# Side-chain swaps in a nanobody against a CR-type domain-containing protein

A leucine near the end of a helix marks the site examined here on the target, a CR-type domain-containing protein. Other hydrophobic side chains surround it, with lysines and polar loops at the margins. The binder is a 121-residue nanobody (VHH). All structures are predicted, and every binding outcome is computed from them rather than measured.

Target sequence: MNILKVPVKFTAEDTVYTTKQTNLETECEICEGKGTIDFNNKNMRCPECHGKGKFTSNKKHYTVCEEPFIISTTKINISSDGKVNVRYKGRCGHSNYSRGTENLFFTKEEAQLKCNELNKIKILTNLEDIIVPEEFKGTTPSVDKIQERLSYYKENNKFEKYIVVNREMVLQDGYITYLLCKLLNIDYTNVIVEDQN

Starting nanobody: QVQLVESGGGLVQAGGSLRLSCAASGFTFSNFLLWWYRQAPGKEREWVAAIMSIDGITWYADSVKGRFTISRDNAKNTVYLQMNSLKPEDTAVYYCNVIGFRRGYFQNEYWGQGTQVTVSA

Modelled complex:
Amino acid sequence: MNILKVPVKFTAEDTVYTTKQTNLETECEICEGKGTIDFNNKNMRCPECHGKGKFTSNKKHYTVCEEPFIISTTKINISSDGKVNVRYKGRCGHSNYSRGTENLFFTKEEAQLKCNELNKIKILTNLEDIIVPEEFKGTTPSVDKIQERLSYYKENNKFEKYIVVNREMVLQDGYITYLLCKLLNIDYTNVIVEDQN
Amino acid sequence: QVQLVESGGGLVQAGGSLRLSCAASGFTFSNFLLWWYRQAPGKEREWVAAIMSIDGITWYADSVKGRFTISRDNAKNTVYLQMNSLKPEDTAVYYCNVIGFRRGYFQNEYWGQGTQVTVSA
Repeated sequence: MNILKVPVKFTAEDTVYTTKQTNLETECEICEGKGTIDFNNKNMRCPECHGKGKFTSNKKHYTVCEEPFIISTTKINISSDGKVNVRYKGRCGHSNYSRGTENLFFTKEEAQLKCNELNKIKILTNLEDIIVPEEFKGTTPSVDKIQERLSYYKENNKFEKYIVVNREMVLQDGYITYLLCKLLNIDYTNVIVEDQN
Repeated sequence: QVQLVESGGGLVQAGGSLRLSCAASGFTFSNFLLWWYRQAPGKEREWVAAIMSIDGITWYADSVKGRFTISRDNAKNTVYLQMNSLKPEDTAVYYCNVIGFRRGYFQNEYWGQGTQVTVSA
């Protein structure tokens, strides 16, 4: 009898938290969220937001789910080459989700850090437009980090770490990801563009 | 079918030099990452040097920096490890390990069989 041991990070007995995606909403400044304004002693529908009090964007926005994520099912897929994929199905408030290990957290604080990362502005960028400073070209990237990035890419079909550029398209961080994109002949990838400085 | 063959190992006195070769058959070194690893008896395998096919980028472990040089010859489909100023602690079986890349994915790792390097005092 062959025994296969599969390590899992979470069980249904754990209290865990996750992120959720929502549309970004902003308050209308003209009516201060009321949807109406006072003009000449009359209460009128706000002309800016048309009575809605807010604007809704199609931009992705991630927040921490306020309720714990209650795991109902753990799905383990083992491929013929021995790869293990673990997904957790569960409920957060009134919503059902399926989450990989990288999207579940033991604390709300950890989930909030993930949201902060996910909410950074990403722009699909041609690698040819990225300016690599000479100081990066002279560095020795960690072999262990390269292997870690490749393993993540193989499992997720995307990189865990983003290339980061400034407004002038000068590389600030993510040099390993940049190199691996070139090796993979990836011409376009999402990069984080820093708004400040 | 992909094969990697290391060669160039042997016995050498401390202070000497060897050049190891890793020759590939069954695929072409066009887009790749290659590591040289070594393993001494009773010890864990450790990386020694690495080369990336793009931009001529190479890396070295601190223990060999300045003494070892990794290079490639695309015409011969071969990667070399030039080992100078050899020390007894360099004694190990040396392996090459390669990952080949294609557009949007990479293949599984391929390992060679290893070549013994012995450095006598």

Numbering is sequential along each chain and follows no antibody scheme. Every residue named below with a number up to 121 is the binder's, and every one from 136 upward is the target's. Each mutant is compared with the parent, the best design up to that point.

In the starting model, the target's leucine, L183, meets all three binding loops: L33 of CDR1, M52 and I54 of CDR2, and F101 of CDR3. W35 and framework W47 lie against V143, while D55 and R103 form salt bridges with K182 and D187, respectively.

## 1. N31I and S53I

With isoleucine at positions 31 and 53, the modelled interaction gets much weaker. In the parent, N31 hydrogen-bonds to the backbone of L183, and S53 only grazes that residue. Isoleucine has no polar side-chain group to offer the backbone, which may contribute, but the mutant cannot be placed reliably enough to tell. The parent stays.

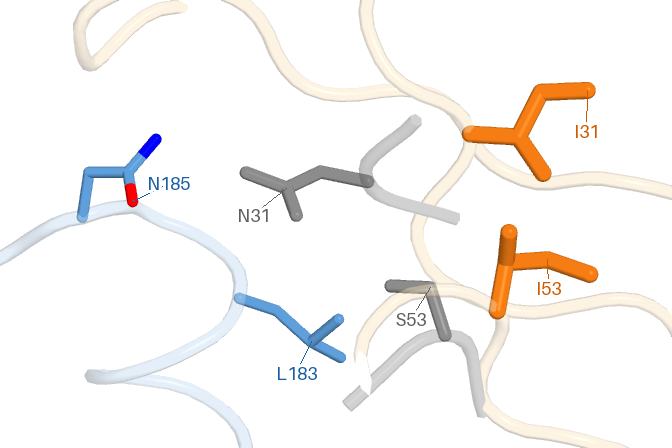
N31I and S53I near target L183 and N185, with the mutant laid onto the parent's pose, old side chains in gray, new ones in orange and target residues in blue. The close-ups each come from a single predicted structure, whose polar contacts are dashed; the text counts only contacts that most of the models share.

## 2. F32L, F101W and R103Y

Swapping in F32L, F101W and R103Y puts the mutant far behind in the prediction, and it is dropped. Its binding geometry is uncertain. F32 is marginal in the parent, but F101 rests against L150, L183 and L184, and R103 bonds to the N185 backbone and pairs with D187. Tryptophan may crowd the leucines, and tyrosine cannot supply the salt bridge.

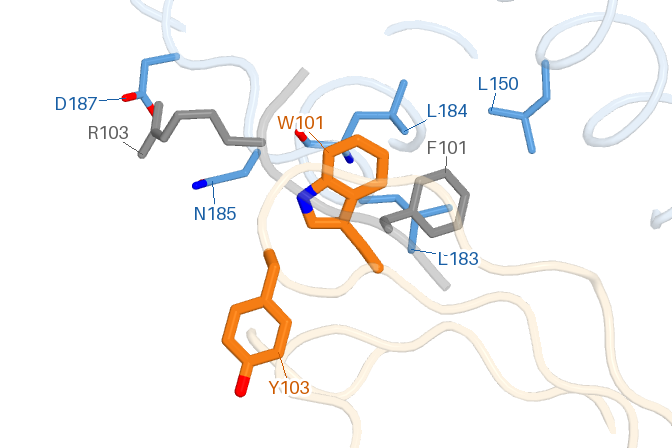
F101W and R103Y with target L150, L183, L184, N185 and D187.

## 3. M52L, R103G and F106L

The modelled interaction weakens sharply with M52L, R103G and F106L, which are set aside. Again no trustworthy placement emerges. The parent's M52 covers L179 and L183, and F106 lies along L150, Y153 and K154. Glycine removes the whole R103 side chain, a plausible cost, though the three swaps cannot be separated.

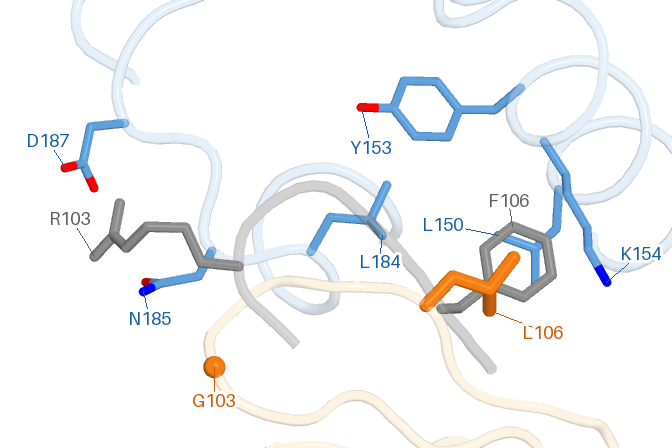
F106L and R103G with target L150, Y153, K154, L184, N185 and D187.

## 4. N31H and F101S

The N31H and F101S mutant comes out behind in the prediction and is not kept. H31 touches L183 without the asparagine's hydrogen bond. S101 bonds to the L183 backbone and still meets L184, but no longer reaches L150. R103 also lets go of N185 and D187. A new polar bond seems poor payment for these losses.

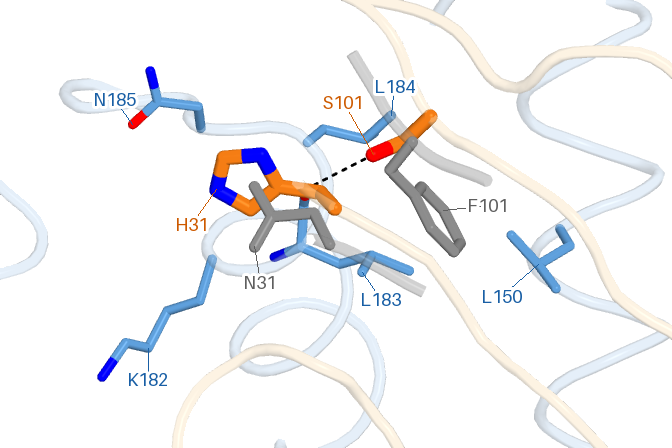
F101S and N31H with target L150, K182, L183, L184 and N185.

## 5. L33I, Y105R and F106P

L33I, Y105R and F106P leave the modelled interaction essentially unchanged, so the parent stands. I33 keeps the contact with L183, and position 105 still only brushes L184. P106 meets L150, Y153 and K154 as phenylalanine does, suggesting that this spot does not require an aromatic ring.

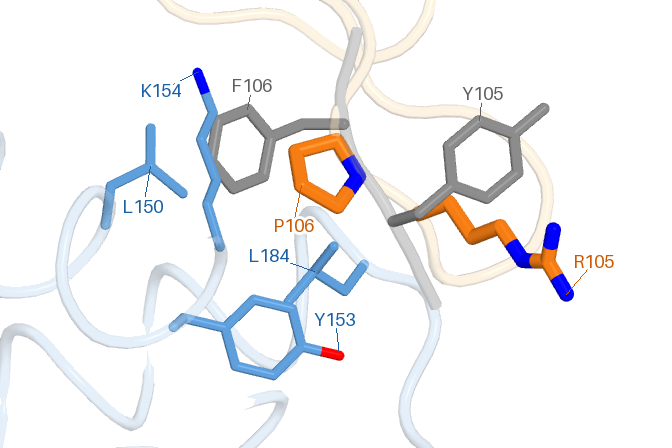
F106P and Y105R with target L150, Y153, K154 and L184.

## 6. I57E and N108Q

With I57E and N108Q, the design falls behind in the prediction, and neither swap is retained. I57 skims Y175 and L179, and E57 merely skims K137 and Y175, with no salt bridge to the lysine. Q108 loses the hydrogen bond from N108 to K154, and R103 disengages from N185 and D187. Those lost polar contacts may explain the decline.

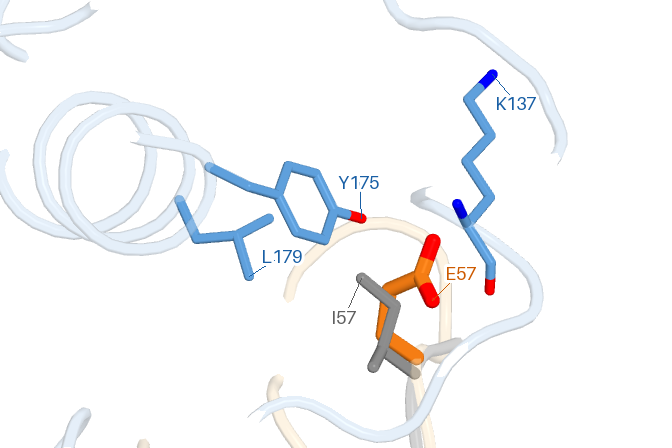
I57E with target K137, Y175 and L179.

## 7. N31M and A50L

The modelled interaction gets weaker when N31M is paired with A50L, and the parent remains. M31 leans on L183 but gives up the backbone hydrogen bond. L50 only just reaches I146, where alanine makes no lasting contact. The extra hydrocarbon apparently buys little.

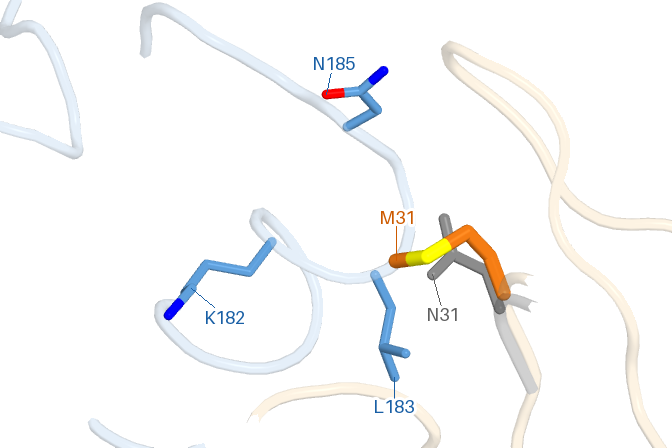
N31M with target K182, L183 and N185.

## 8. I54V, I57Y and I99E

The I54V, I57Y and I99E mutant comes out ahead in the prediction and becomes the parent. Where I57 makes only glancing contact, Y57 lies against T140, P141 and L179 and hydrogen-bonds to Y175. Position 99 trades a faint touch on L150 for a salt bridge to K154. The shorter V54 keeps K182 and L183 but loses L179.

The binder also shifts: W59 gains V143, M52 leaves L179 and F106 leaves L150. The ring bridging loop and helix and the new charge pair are both plausible sources of the gain.

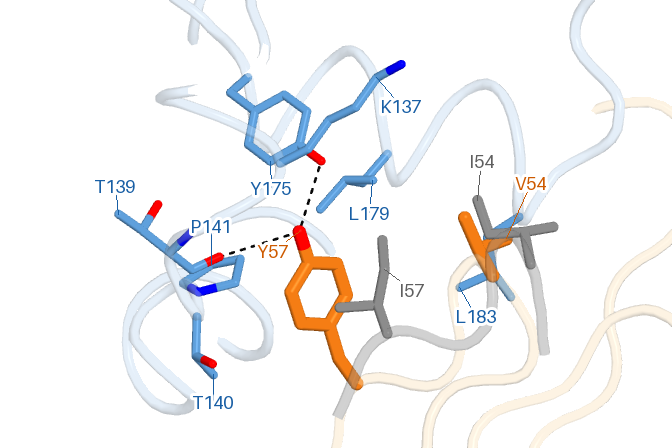
I57Y and I54V with target K137, T139, T140, P141, Y175, L179 and L183.

## 9. D55G and Y57F

D55G with Y57F comes out level in the prediction, leaving the parent in place. G55 forfeits the salt bridge to K182. F57 cannot hydrogen-bond to Y175, but its ring meets T140, P141, Y175 and L179, and M52 regains L179. Either the two polar bonds contribute little or the added packing makes up for them.

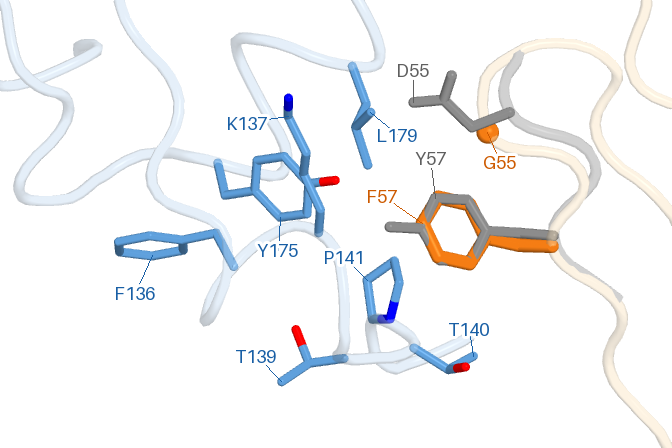
Y57F and D55G with target F136, K137, T139, T140, P141, Y175 and L179.

## 10. L33D and Y105L

After L33D and Y105L, the modelled interaction is far weaker, and the pair is discarded. The mutant has no dependable docked arrangement. In the parent, L33 just reaches L150 and Y105 just reaches L184, so lost contacts explain little. A likely problem is the cost of stripping water from an aspartate beside the target's leucines.

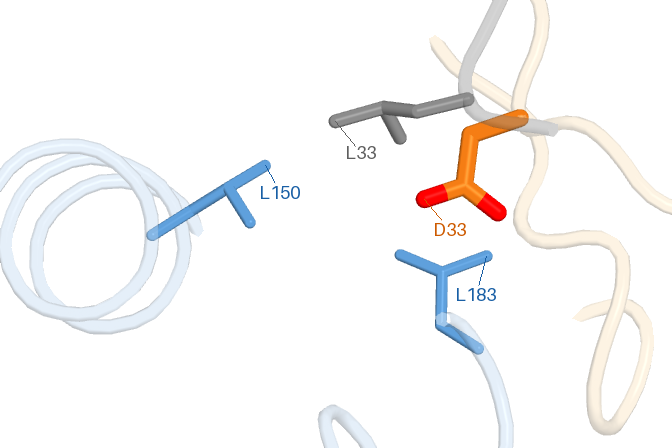
L33D near target L150 and L183, with the mutant laid onto the parent's pose.

## 11. L33M and T58D

The prediction barely moves with L33M and T58D, and the parent is retained. M33 extends to I146 and L183, beyond the leucine's light touch on L150. Position 58 stays at the edge of T140, while D55 settles against L179 and K182. Methionine seems to suit this nonpolar surface, though the added contacts bring no net gain.

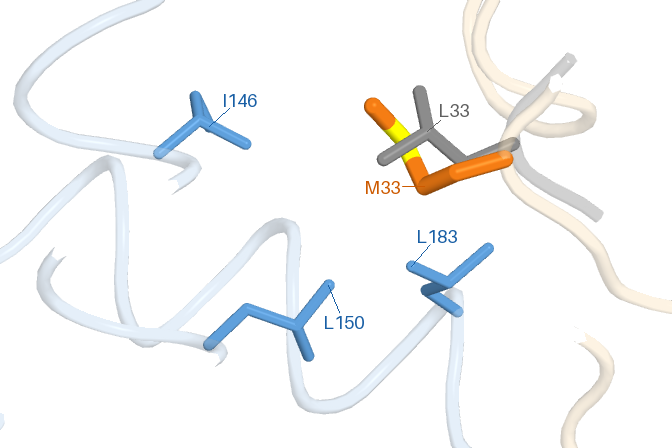
L33M with target I146, L150 and L183.

## 12. W59R and F106S

W59R and F106S send the design far behind in the prediction and go no further. W59 covers T140 and V143 and bonds to the P141 backbone. R59 bonds to the backbones of T140 and P141 and touches S142, but leaves V143. Position 106 still meets K154.

Y57 loses L179 and its bond to Y175, bonding to the P141 backbone instead, and D55 moves against L179. The tryptophan's broad face may support neighbouring packing in a way that extra hydrogen bonds cannot.

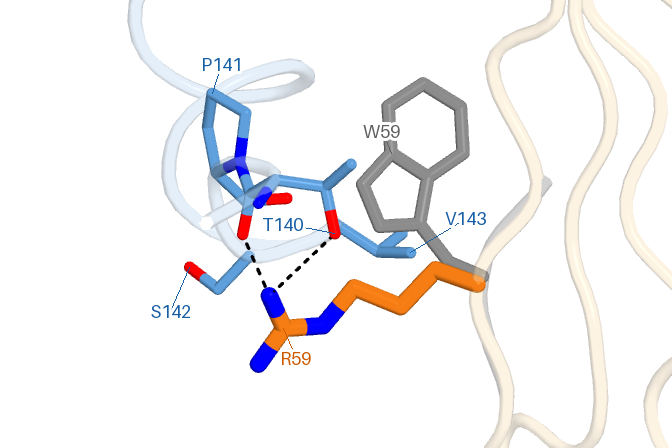
W59R with target T140, P141, S142 and V143, the parent laid onto the mutant's pose.

## 13. M52L and D55E

With M52L and D55E, the modelled interaction gets stronger, and this mutant takes over as parent. L52 holds L183 but drops the methionine's contact with I146. E55 gives up the K182 salt bridge and only brushes K137, Y175 and L179. The swapped residues' own contacts do not explain the gain, but Y57 adds a hydrogen bond to the K137 backbone, which may help. M52L also appears in mutant 3, so its companions or the earlier parent probably account for that result.

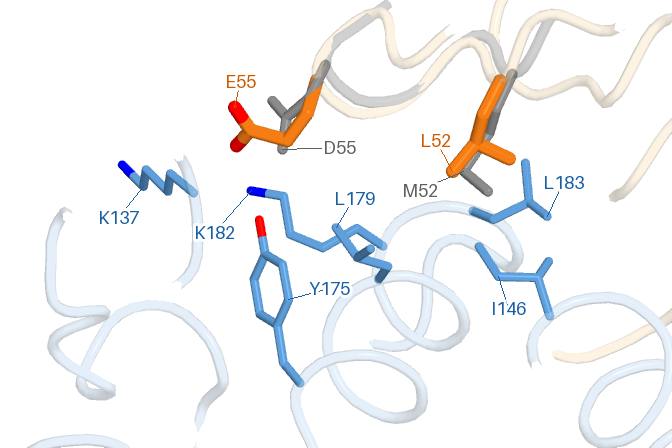
D55E and M52L with target K137, I146, Y175, L179, K182 and L183.

## 14. L33V and F101S

Combining L33V with F101S weakens the modelled interaction, so the parent carries on. V33 contacts L183 and F106 gains L184. As in mutant 4, S101 bonds to the L183 backbone and touches L184 but abandons L150. The repeated decline suggests that the leucine cluster prefers the phenyl ring, although F101S is never tested alone.

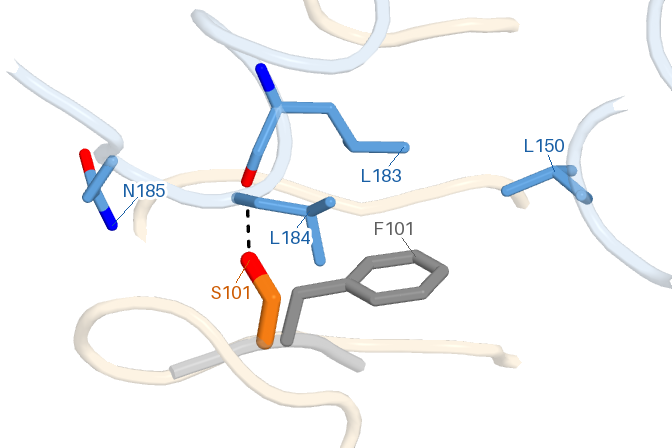
F101S with target L150, L183, L184 and N185.

## 15. G100V and N108D

G100V and N108D bring the design out ahead in the prediction, making it the new parent. Neither position holds a persistent target contact in the parent or the mutant. Elsewhere, N31 gains hydrogen bonds to the backbones of K182 and L183, V54 reaches L179, and G104 loses its bonds to Y153 and L184. The effect looks indirect: valine is less flexible than glycine and may reshape CDR3, and aspartate may suit the lysine-bearing site.

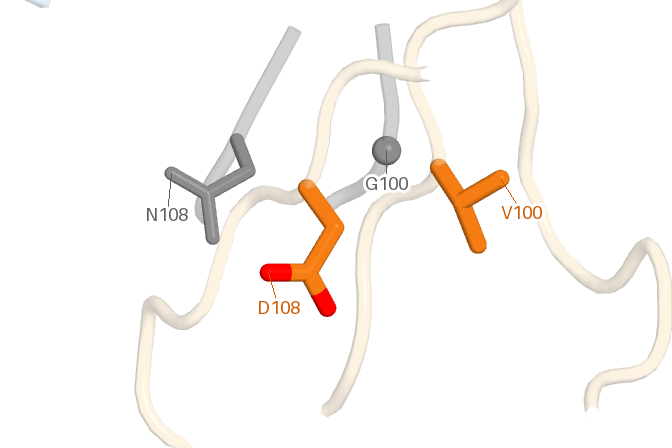
G100V and N108D, with no target residue close enough to be drawn.

## 16. N31H and V54S

The modelled interaction is much weaker with N31H and V54S, and both are rejected. H31 touches L183 and N185 but lacks the asparagine's hydrogen bonds to N185 and the K182 and L183 backbones. S54 bonds to the L179 backbone and keeps K182, but loses the valine's packing against L179 and L183. F101 also loses a backbone bond to N185. E55 gains L179 and a salt bridge to K182, evidently too little to compensate.

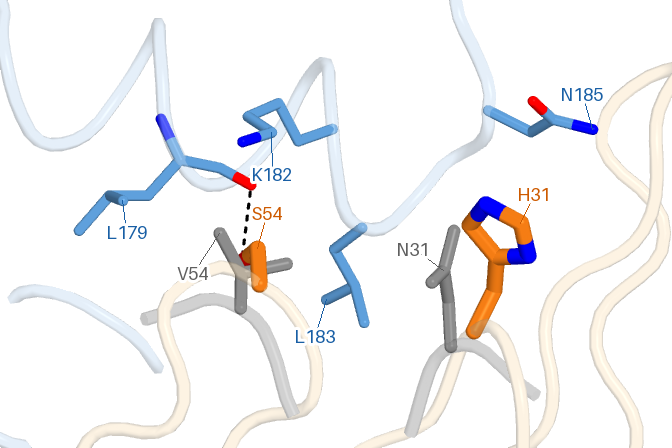
N31H and V54S with target L179, K182, L183 and N185.

## 17. Y57I and E99Y

Y57I together with E99Y lands far behind in the prediction, and the parent is kept. I57 retains only L179, losing the tyrosine's contacts with K137, T140, P141 and Y175. Y99 makes no lasting contact in place of the K154 salt bridge. E55 again picks up L179 and K182 without rescuing the design. This supports the reading of mutant 8 but does not divide the credit between positions 57 and 99.

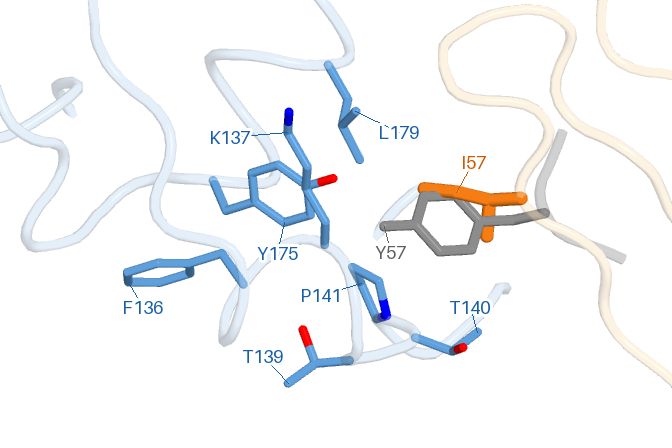
Y57I with target F136, K137, T139, T140, P141, Y175 and L179.

## The final design and what the predictions favor

The best design overall is mutant 15, carrying M52L, I54V, D55E, I57Y, I99E, G100V and N108D. It comes out far ahead of the starting nanobody in the prediction, and its interface is modelled with confidence.

Final nanobody: QVQLVESGGGLVQAGGSLRLSCAASGFTFSNFLLWWYRQAPGKEREWVAAILSVEGYTWYADSVKGRFTISRDNAKNTVYLQMNSLKPEDTAVYYCNVEVFRRGYFQDEYWGQGTQVTVSA

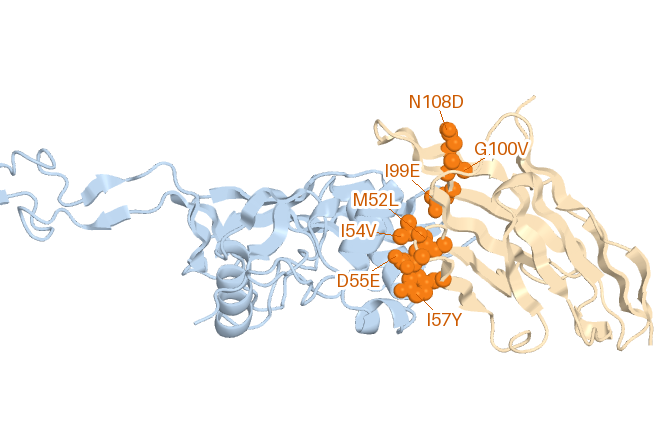
The final complex, with the target in pale blue, the binder in pale orange and side chains that differ from the start as orange spheres.

Because swaps always come in groups, preferences at single positions are inferences. The predictions favor nonpolar cover for the target's L150, L179, L183 and L184, supplied by phenylalanine at binder position 101 and aliphatic side chains at 52 and 54. They favor an aromatic ring at 57, tyrosine or phenylalanine, spanning T140, P141, Y175 and L179. Tryptophan at 59 covers T140, V143 and I146, and the unvaried W35 meets V143 and Q147.

Around this core, the predictions favor asparagine at 31 to hydrogen-bond with the helix end, glutamate at 99 facing K154 and arginine at 103 facing D187. A salt bridge from 55 to K182 appears dispensable. Valine at 100 and aspartate at 108 are favored as a pair, despite having no steady hold on the target.

The changes to avoid, on these predictions, are aspartate at 33, replacement of N31 or R103, loss of the ring at 57 together with the charge at 99, and trading the nonpolar surface at 54, 59 or 101 for a polar side chain, even one that finds a new hydrogen bond.